# Tuning an antibody against a Barstar family protein

The target is a Barstar family protein from an Alphaproteobacteria bacterium.

Target sequence: MAWDVVQINCDAIVDERSFHEEFAQAFGFPDQYDYTTVSWLKLLSQLDNAEKRLTAVYCEPNEVITIELLNVAAFAARCPEQMTLCIEGVAYINWARIEQDLKPVLALAFYGQQYYDLSDF

Starting antibody Fv: VH: QVQLPESGPRLVKPSETLSLTCSVSGESIDSSYSLWTWIRQHPGKGLEWIGNILFDPLIGYSPSLKTRLTISIDTSKNQFYLRLNSATAADTAVYYCARSNLGKGWSFLNALVIDVWGQGTTVTVSS VL: DIVMTQSPLSLPVTPGEPASISCRSSQSYLHSNGKIYADWYLQKPGQSPQLLIYLTSNRASGVPDRFSGSGSGTYFTLKISRVEAEDVGVYYCMQSRLFPPTFGQGTKVEIK

Folding the sequences together gives this model.
Amino acid sequence: MAWDVVQINCDAIVDERSFHEEFAQAFGFPDQYDYTTVSWLKLLSQLDNAEKRLTAVYCEPNEVITIELLNVAAFAARCPEQMTLCIEGVAYINWARIEQDLKPVLALAFYGQQYYDLSDF
Amino acid sequence: QVQLPESGPRLVKPSETLSLTCSVSGESIDSSYSLWTWIRQHPGKGLEWIGNILFDPLIGYSPSLKTRLTISIDTSKNQFYLRLNSATAADTAVYYCARSNLGKGWSFLNALVIDVWGQGTTVTVSS
Amino acid sequence: DIVMTQSPLSLPVTPGEPASISCRSSQSYLHSNGKIYADWYLQKPGQSPQLLIYLTSNRASGVPDRFSGSGSGTYFTLKISRVEAEDVGVYYCMQSRLFPPTFGQGTKVEIK
Repeated sequence: MAWDVVQINCDAIVDERSFHEEFAQAFGFPDQYDYTTVSWLKLLSQLDNAEKRLTAVYCEPNEVITIELLNVAAFAARCPEQMTLCIEGVAYINWARIEQDLKPVLALAFYGQQYYDLSDF
Repeated sequence: QVQLPESGPRLVKPSETLSLTCSVSGESIDSSYSLWTWIRQHPGKGLEWIGNILFDPLIGYSPSLKTRLTISIDTSKNQFYLRLNSATAADTAVYYCARSNLGKGWSFLNALVIDVWGQGTTVTVSS
Repeated sequence: DIVMTQSPLSLPVTPGEPASISCRSSQSYLHSNGKIYADWYLQKPGQSPQLLIYLTSNRASGVPDRFSGSGSGTYFTLKISRVEAEDVGVYYCMQSRLFPPTFGQGTKVEIK
């Protein structure tokens, strides 16, 4: 039973193409990945599909893969559209699966010093 | 260039199943960034979103219809389908298949617009 | 469900004059930074609906620049700077940011 965490180094993401490249590398998307939002959604929505096994990184039934976004504050400022895709895409995948009586497959974790300085509290 | 003709029976008896087919031409249904969508328009009323499908399990259903509704896709035929069980007179409407654009930007939810519509088919639920 | 309320429901117009249609959403659920956007569709007589405006203010391809959209929060407006005879039909606003997607009840624009 594997630990299901995938780390994304957001410093490598500067545009739409690099967003897809980092996810493709981190999850091991297939070689014919077309770098589109639809394919990103299709692959990540099926992480528990043992029959197809579409990606190198996968989860067991009823398990969740946590996407850890490293350096997220700088990423959100630099690439607000890609940050929005992460949030809304993960929410859409999980919601659509729950509507089909399936379990969620993804979670987000945000890491970075830049989105708040908690020392001021 | 994308065309979305609807087909299926135009008269459905109450309690029977309303079934429609959308045949997609000008685009491959499984290689696009589109949500394949059903919308209906009731007599004397406005438009109602019924549901959409990107890929199983990425299917959305209108909450008011969810318990009676199935939307499915057959990529080998380049078609998607609407099945609405236990039809009543309230289901009488013009039914459209449509393409919702997921947006090629980074916020697909913000660009979820209906950019191609079929011609519509009238389905009457009557005894 | 988010209710989209259009006003007016019927809008008789004279060609060459401006027209304005409003649309109000029942709520913005995303709190401080969440935004609902309005899309606008025109259904000309005997035709399927067609997209005019998406994300509140962007004209769809091929839509004349006499059409403009604006708004924020819960209130959205479609404006036609000078109405033409071909602009008659029923105009619908829609939101799809909050599930399920919902349409306004429509505004019938007709020549008086």

Every structure and binding change described here is a computer prediction, not a measurement.

## 1. Heavy-chain D56->L/I59->V

Heavy-chain D56->L/I59->V (numbered sequentially along each chain) is worth a look, because it impairs predicted binding relative to the starting design. Both positions lie in CDR-H2, where D56 grazes target Q46 and I59 rests against target Q100. One replacement swaps a charge for a hydrophobic group, and the other removes a carbon. The mutant cannot be placed reliably on the target, so there are no new contacts to explain the loss. The starting design remains the running best.

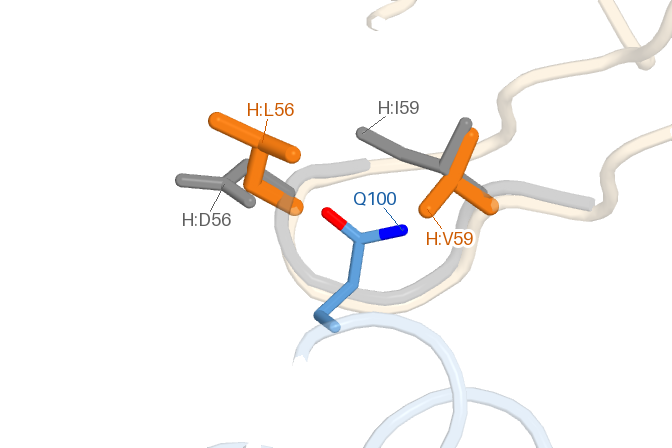
Heavy-chain I59->V and D56->L with target Q100, showing old side chains in gray, new ones in orange and the target in blue. Throughout, dashed lines are the polar contacts of just the one model drawn; the text goes by what most predictions agree on, which may be fewer bonds.

## 2. Heavy-chain L58->S/W106->Y

The heavy-chain L58->S/W106->Y mutant is predicted to be affinity-reducing. In CDR-H2, L58 nestles against the target's helical residues L41, S45 and Y92, while W106 in CDR-H3 covers target E16, F19, E81, Q82 and L85. Both replacements shrink the nonpolar surface available for burial. That is a plausible cause, though the mutant's binding geometry is too uncertain to confirm it.

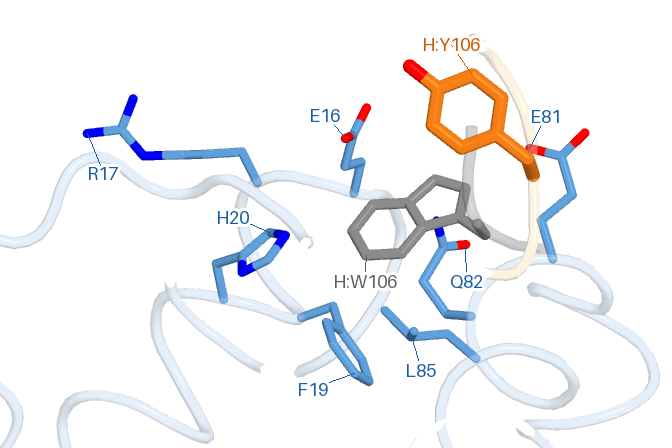
Heavy-chain W106->Y among target residues including E16, F19, E81, Q82 and L85.

## 3. Heavy-chain W106->I/light-chain F99->V

The computed affinity of heavy-chain W106->I/light-chain F99->V, set against the running best, comes out behind. Heavy-chain W106 spans the patch around target F19 and L85, and light-chain F99, in CDR-L3, leans on target W95. With both aromatics replaced, no dependable complex emerges. Isoleucine and valine are still hydrophobic, so size or flatness may matter at one or both sites.

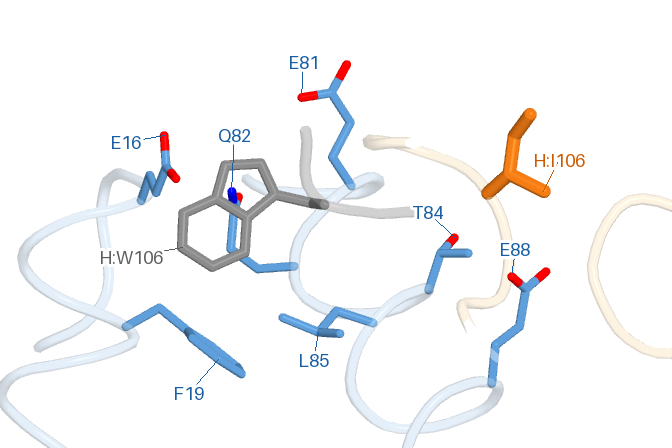
Heavy-chain W106->I, with the mutant laid onto the earlier design's pose, near target E16, F19, E81, Q82 and L85.

## 4. Heavy-chain D56->E/P57->L

Heavy-chain D56->E/P57->L deserves a look, because it improves predicted binding. In CDR-H2, D56 only brushes target Q46, and P57 sits against target R97 and L102. Afterward, L57 lies against Q46, and both new residues make backbone hydrogen bonds to target Q100. Heavy-chain S32 also picks up contact with target T36.

Proline restricts the backbone and lacks an amide hydrogen, so removing it may let the loop settle differently, although the longer glutamate could contribute too. This mutant becomes the running best.

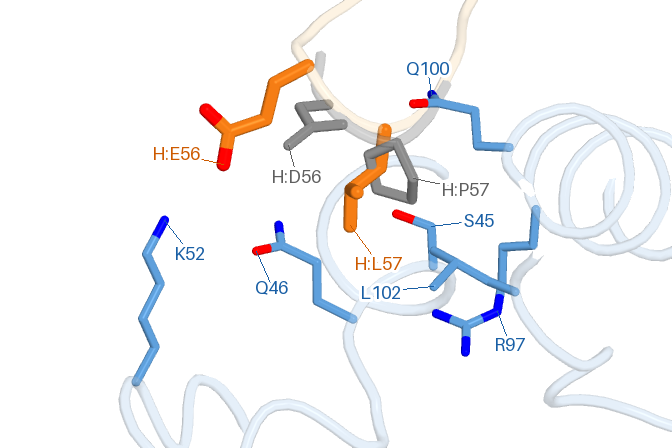
Heavy-chain P57->L and D56->E beside target Q46, K52, R97, Q100 and L102.

## 5. Heavy-chain D30->W/F108->H

The prediction classes heavy-chain D30->W/F108->H as strongly affinity-reducing. In the running best, D30 in CDR-H1 forms a salt bridge with target K42, while F108 in CDR-H3 lightly touches target T37 and L85. The mutant has no trustworthy placement. Tryptophan cannot supply the charge that pairs with lysine, and histidine is more polar than phenylalanine, so either replacement could be responsible.

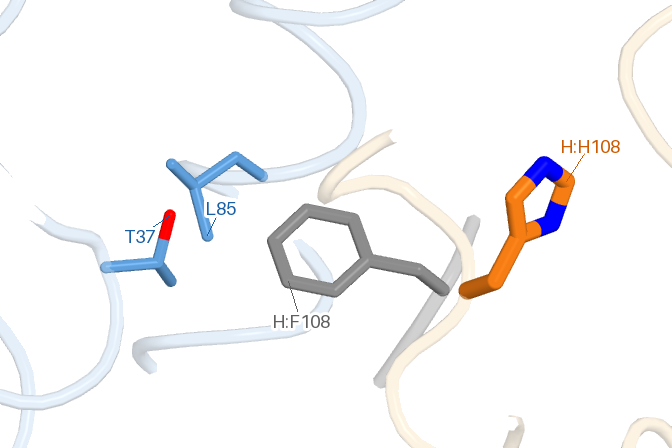
Heavy-chain F108->H next to target T37 and L85.

## 6. Heavy-chain S32->N/L57->R

Set against the running best, heavy-chain S32->N/L57->R falls behind in modelled affinity. S32, in CDR-H1, hydrogen-bonds to target D34 and contacts T36, both loop residues. The longer N32 bonds to target D34, S39 and K42 and rests on V38.

Meanwhile, heavy-chain R57 gives up leucine's contacts with target Q46 and Q100. It gains a salt bridge with target D48 but also comes close to the positive target R97. That repulsion may outweigh the new bonds, a reminder that a charge has to suit its whole neighborhood.

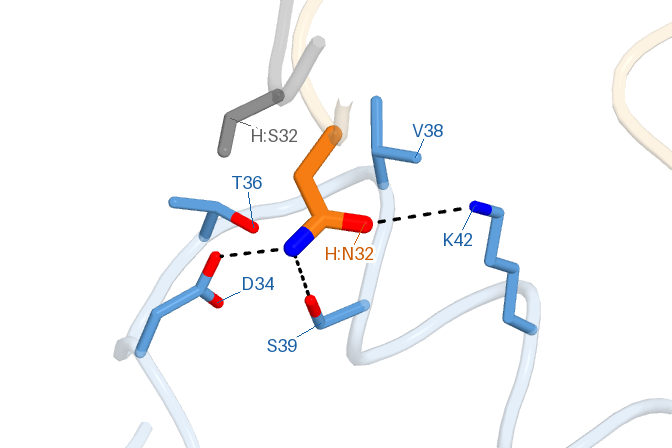
Heavy-chain S32->N with target D34, T36, V38, S39 and K42.

## 7. Heavy-chain L54->Y/F55->L

Heavy-chain L54->Y/F55->L merits attention, because it sharply impairs predicted binding. These CDR-H2 neighbors lie along a helical stretch of the target, L54 against its V38 and L41, and F55 against its K42 and Q46. The mutant yields no convincing bound arrangement. Tyrosine may be too bulky or polar for the aliphatic patch, but its effect cannot be separated from the loss of the ring next door.

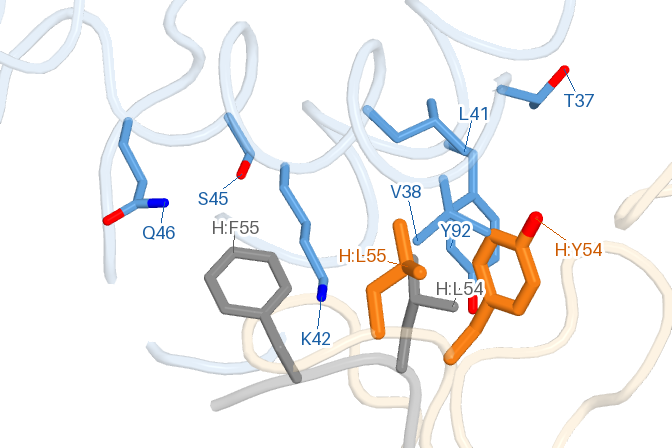
Heavy-chain L54->Y and F55->L facing target V38, L41, K42, S45 and Q46.

## 8. Heavy-chain L57->I/I59->F

The heavy-chain L57->I/I59->F mutant is computed to be strongly affinity-reducing. L57 contacts target Q46 and makes a backbone hydrogen bond to Q100, while heavy-chain I59 skims target W95, A96 and Q100. Where the mutant would sit is unclear. Isoleucine branches closer to the backbone than leucine, and phenylalanine adds a rigid ring, so either might disturb the fit of CDR-H2.

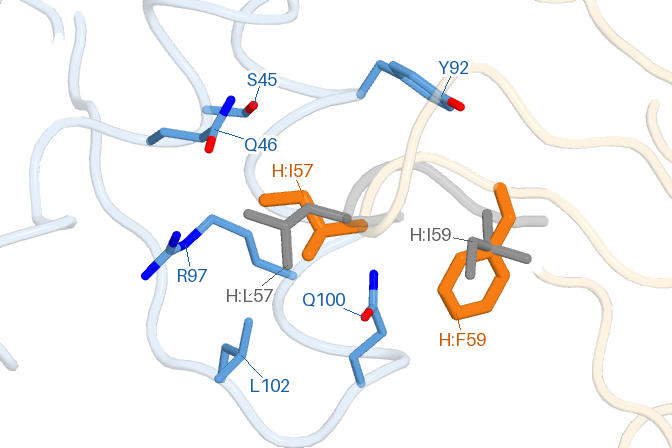
Heavy-chain L57->I and I59->F near target Q46, Y92, R97 and Q100.

## 9. Heavy-chain S32->N/Y33->W

The predicted affinity of heavy-chain S32->N/Y33->W comes out far behind that of the running best. Both original CDR-H1 residues touch target T36, and S32 also hydrogen-bonds to target D34. Enlarging two neighbors at once may crowd this target loop, though the mutant gives no reliable structure in which to check.

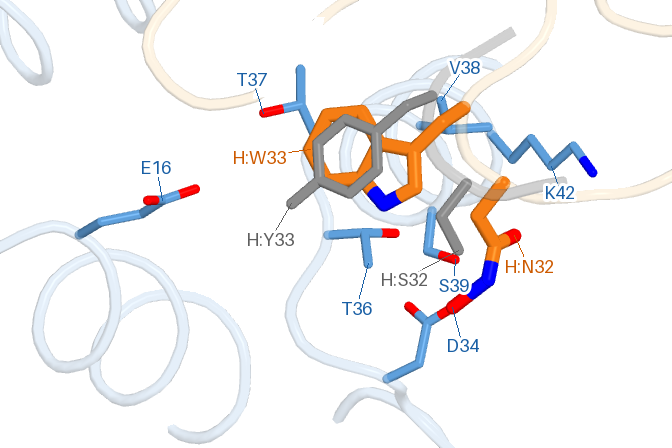
Heavy-chain S32->N and Y33->W around target D34, T36, V38, S39 and K42.

## 10. Heavy-chain L58->D/K104->I

Heavy-chain L58->D/K104->I is worth examining, because it greatly weakens modelled binding. L58 occupies the largely nonpolar patch of target L41, S45 and Y92, and K104 in CDR-H3 forms a salt bridge with target E16. The mutant finds no well-defined position on the target. Both replacements look costly, since burying aspartate means stripping water from a charge, and isoleucine cannot form an ion pair.

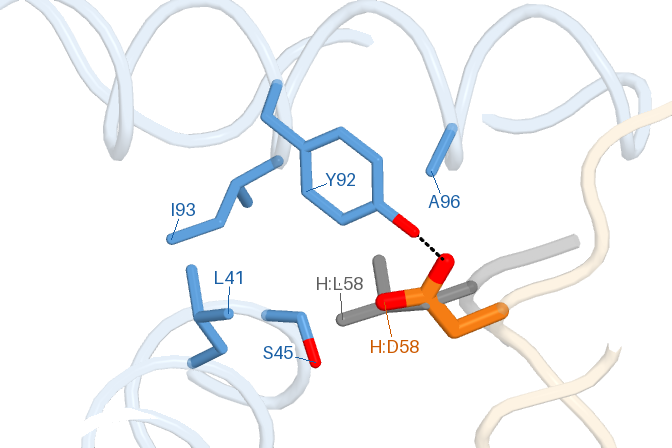
Heavy-chain L58->D with target L41, S45, Y92, I93 and A96.

## 11. Heavy-chain F55->D/L109->R

The prediction classes heavy-chain F55->D/L109->R as affinity-enhancing. F55 contacts target K42 and Q46, whereas D55 keeps only K42. In CDR-H3, L109 rests on target E88, but R109 has no consistent partner. Elsewhere, heavy-chain L58 gains target K42, while heavy-chain L54, W106 and S107 lose their respective contacts with target L41, E81 and E88.

These contacts do not readily explain the gain. An acid near target K42 and a base in the region of target E88 may improve charge complementarity, although neither forms a salt bridge in the model. Both replacements pass into the new running best.

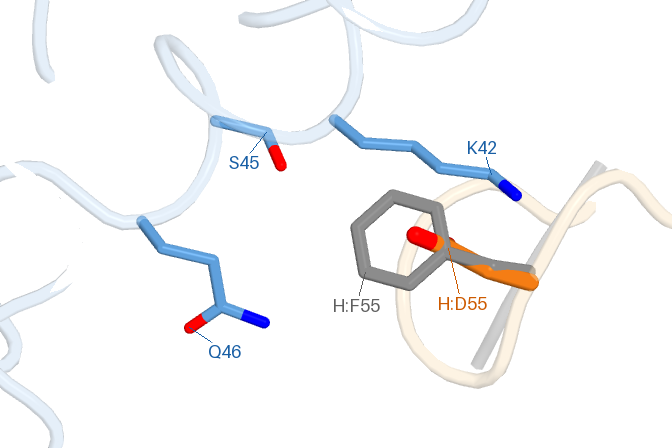
Heavy-chain F55->D beside target K42, S45 and Q46.

## 12. Heavy-chain L57->N/W106->K

Compared with the running best, heavy-chain L57->N/W106->K trails by a wide margin in expected affinity. L57 still lies against target Q46, while W106 now has no persistent target contact. The mutant's docking is unresolved. Polar asparagine may pack less well than leucine, or swapping tryptophan for a charged lysine may unsettle CDR-H3 itself.

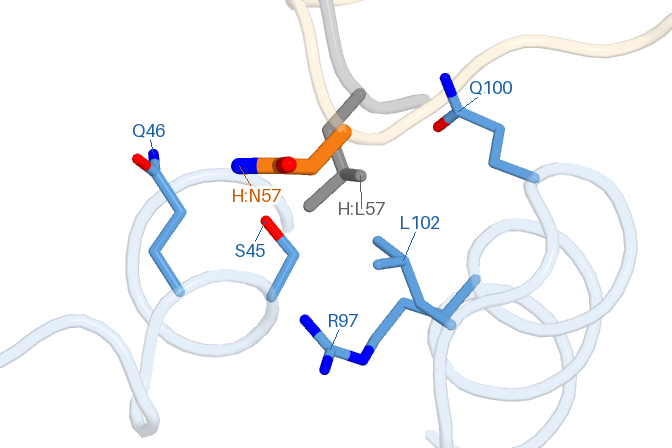
Heavy-chain L57->N near target S45, Q46, R97, Q100 and L102.

## 13. Heavy-chain S31->M/light-chain R97->P

Heavy-chain S31->M/light-chain R97->P is worth a look, because it severely impairs predicted binding. S31 in CDR-H1 only grazes target V38, as R97 in CDR-L3 does target E88, and neither new residue holds a steady contact.

The surroundings shift, however. Heavy-chain D30 loses its salt bridge with target K42, and heavy-chain S32 trades its hydrogen bond to target D34 for a backbone bond to K42. Heavy-chain Y33 and L54 gain contacts with target V38 and K42, respectively. The damage may therefore be indirect, arising from altered loop shapes.

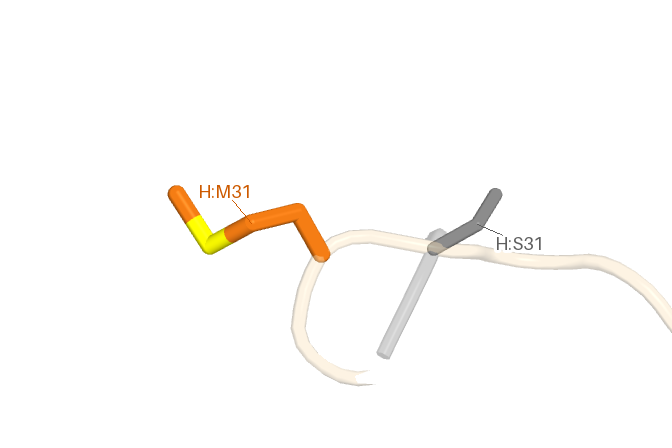
Heavy-chain S31->M, with the old binder laid onto the new pose and no target residue close enough to draw.

## 14. Heavy-chain S32->N/L57->V

The computed affinity of heavy-chain S32->N/L57->V, set against the running best, comes out ahead. N32 keeps serine's hydrogen bond to target D34, adds one to K42, and rests on V38 and S39 instead of T36. Heavy-chain V57 preserves the contact with target Q46. Heavy-chain I59 settles against target Q100, while heavy-chain D30 loses its salt bridge with target K42.

N32 also appears in mutants 6 and 9, which both lose ground, so its value seems to depend on its company. Here its partner is small and uncharged, which may allow the extra hydrogen bonding without a penalty. This mutant becomes the running best.

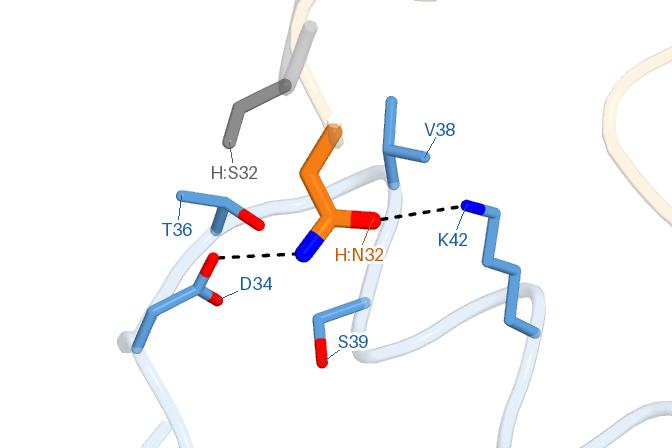
Heavy-chain S32->N among target D34, T36, V38, S39 and K42.

## 15. Heavy-chain E56->Y/W106->F

The heavy-chain E56->Y/W106->F mutant is predicted to be strongly affinity-reducing. By now E56 hydrogen-bonds to target Q46 and forms a salt bridge with target K52, whereas Y56 merely brushes Q46. W106 contacts target L41, while F106 lies on target T84 and E88, and heavy-chain L102 gains target V38. Losing glutamate's polar interactions is a likely cause, though the smaller ring at 106 may share the blame.

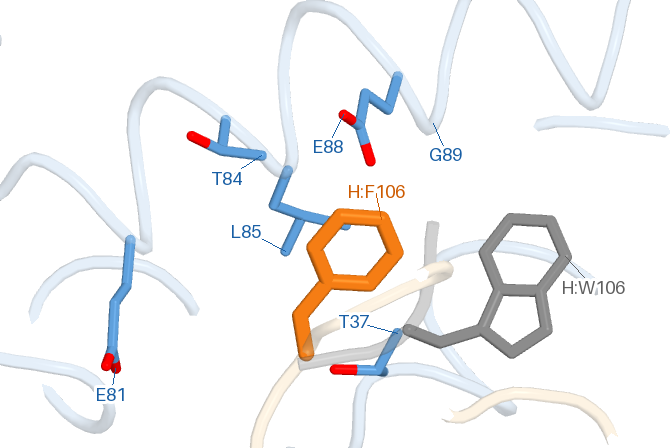
Heavy-chain W106->F, with the old binder laid onto the new pose, near target T37, T84, L85 and E88.

## What this target wants from a binder

The overall best is mutant 14, with far better predicted binding than the start. It carries heavy-chain S32->N/F55->D/D56->E/P57->V/L109->R, and its interface is modelled with confidence.

Final sequence: VH: QVQLPESGPRLVKPSETLSLTCSVSGESIDSNYSLWTWIRQHPGKGLEWIGNILDEVLIGYSPSLKTRLTISIDTSKNQFYLRLNSATAADTAVYYCARSNLGKGWSFRNALVIDVWGQGTTVTVSS VL: DIVMTQSPLSLPVTPGEPASISCRSSQSYLHSNGKIYADWYLQKPGQSPQLLIYLTSNRASGVPDRFSGSGSGTYFTLKISRVEAEDVGVYYCMQSRLFPPTFGQGTKVEIK

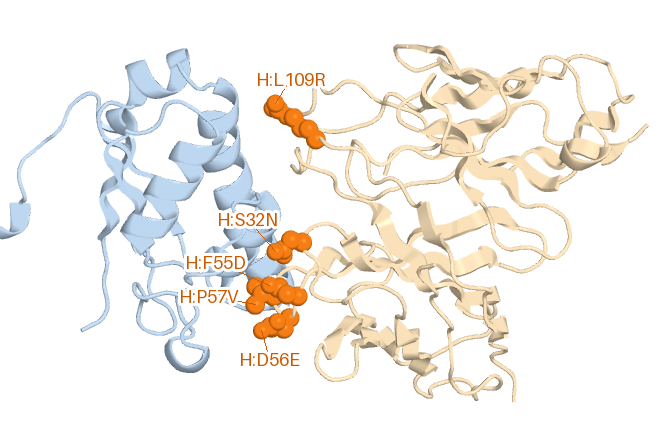
The whole final complex, with the target in pale blue, the binder in pale orange and side chains that differ from the start as orange spheres.

Every mutant pairs two replacements, so preferences at single positions are inferences. The predictions favor polar and acidic side chains facing target D34, K42, Q46 and K52. Heavy-chain N32 links target D34 and K42, heavy-chain D30 and D55 also meet K42, and heavy-chain E56 engages target Q46 and K52. In the framework, heavy-chain K66 supplies a positive partner for target E99.

They also favor aliphatic side chains along CDR-H2: L54 on target V38, V57 on target Q46, I59 on target Q100, and L58 amid target L41, K42, S45 and Y92. Aromatics complete the interface, with heavy-chain Y33, W106 and F108 on target T36, L41 and E88, respectively, and light-chain F99 on target W95.

In the pairs tried, the predictions disfavor polar or charged residues at heavy-chain 57 and 58, uncharged replacements for the acids at 30 and 56, larger aromatics at 33, 54 and 59, and every replacement of W106. Overall, they favor keeping the hydrophobic contacts on the target's helices and placing acids and hydrogen-bonding groups near its K42 and K52.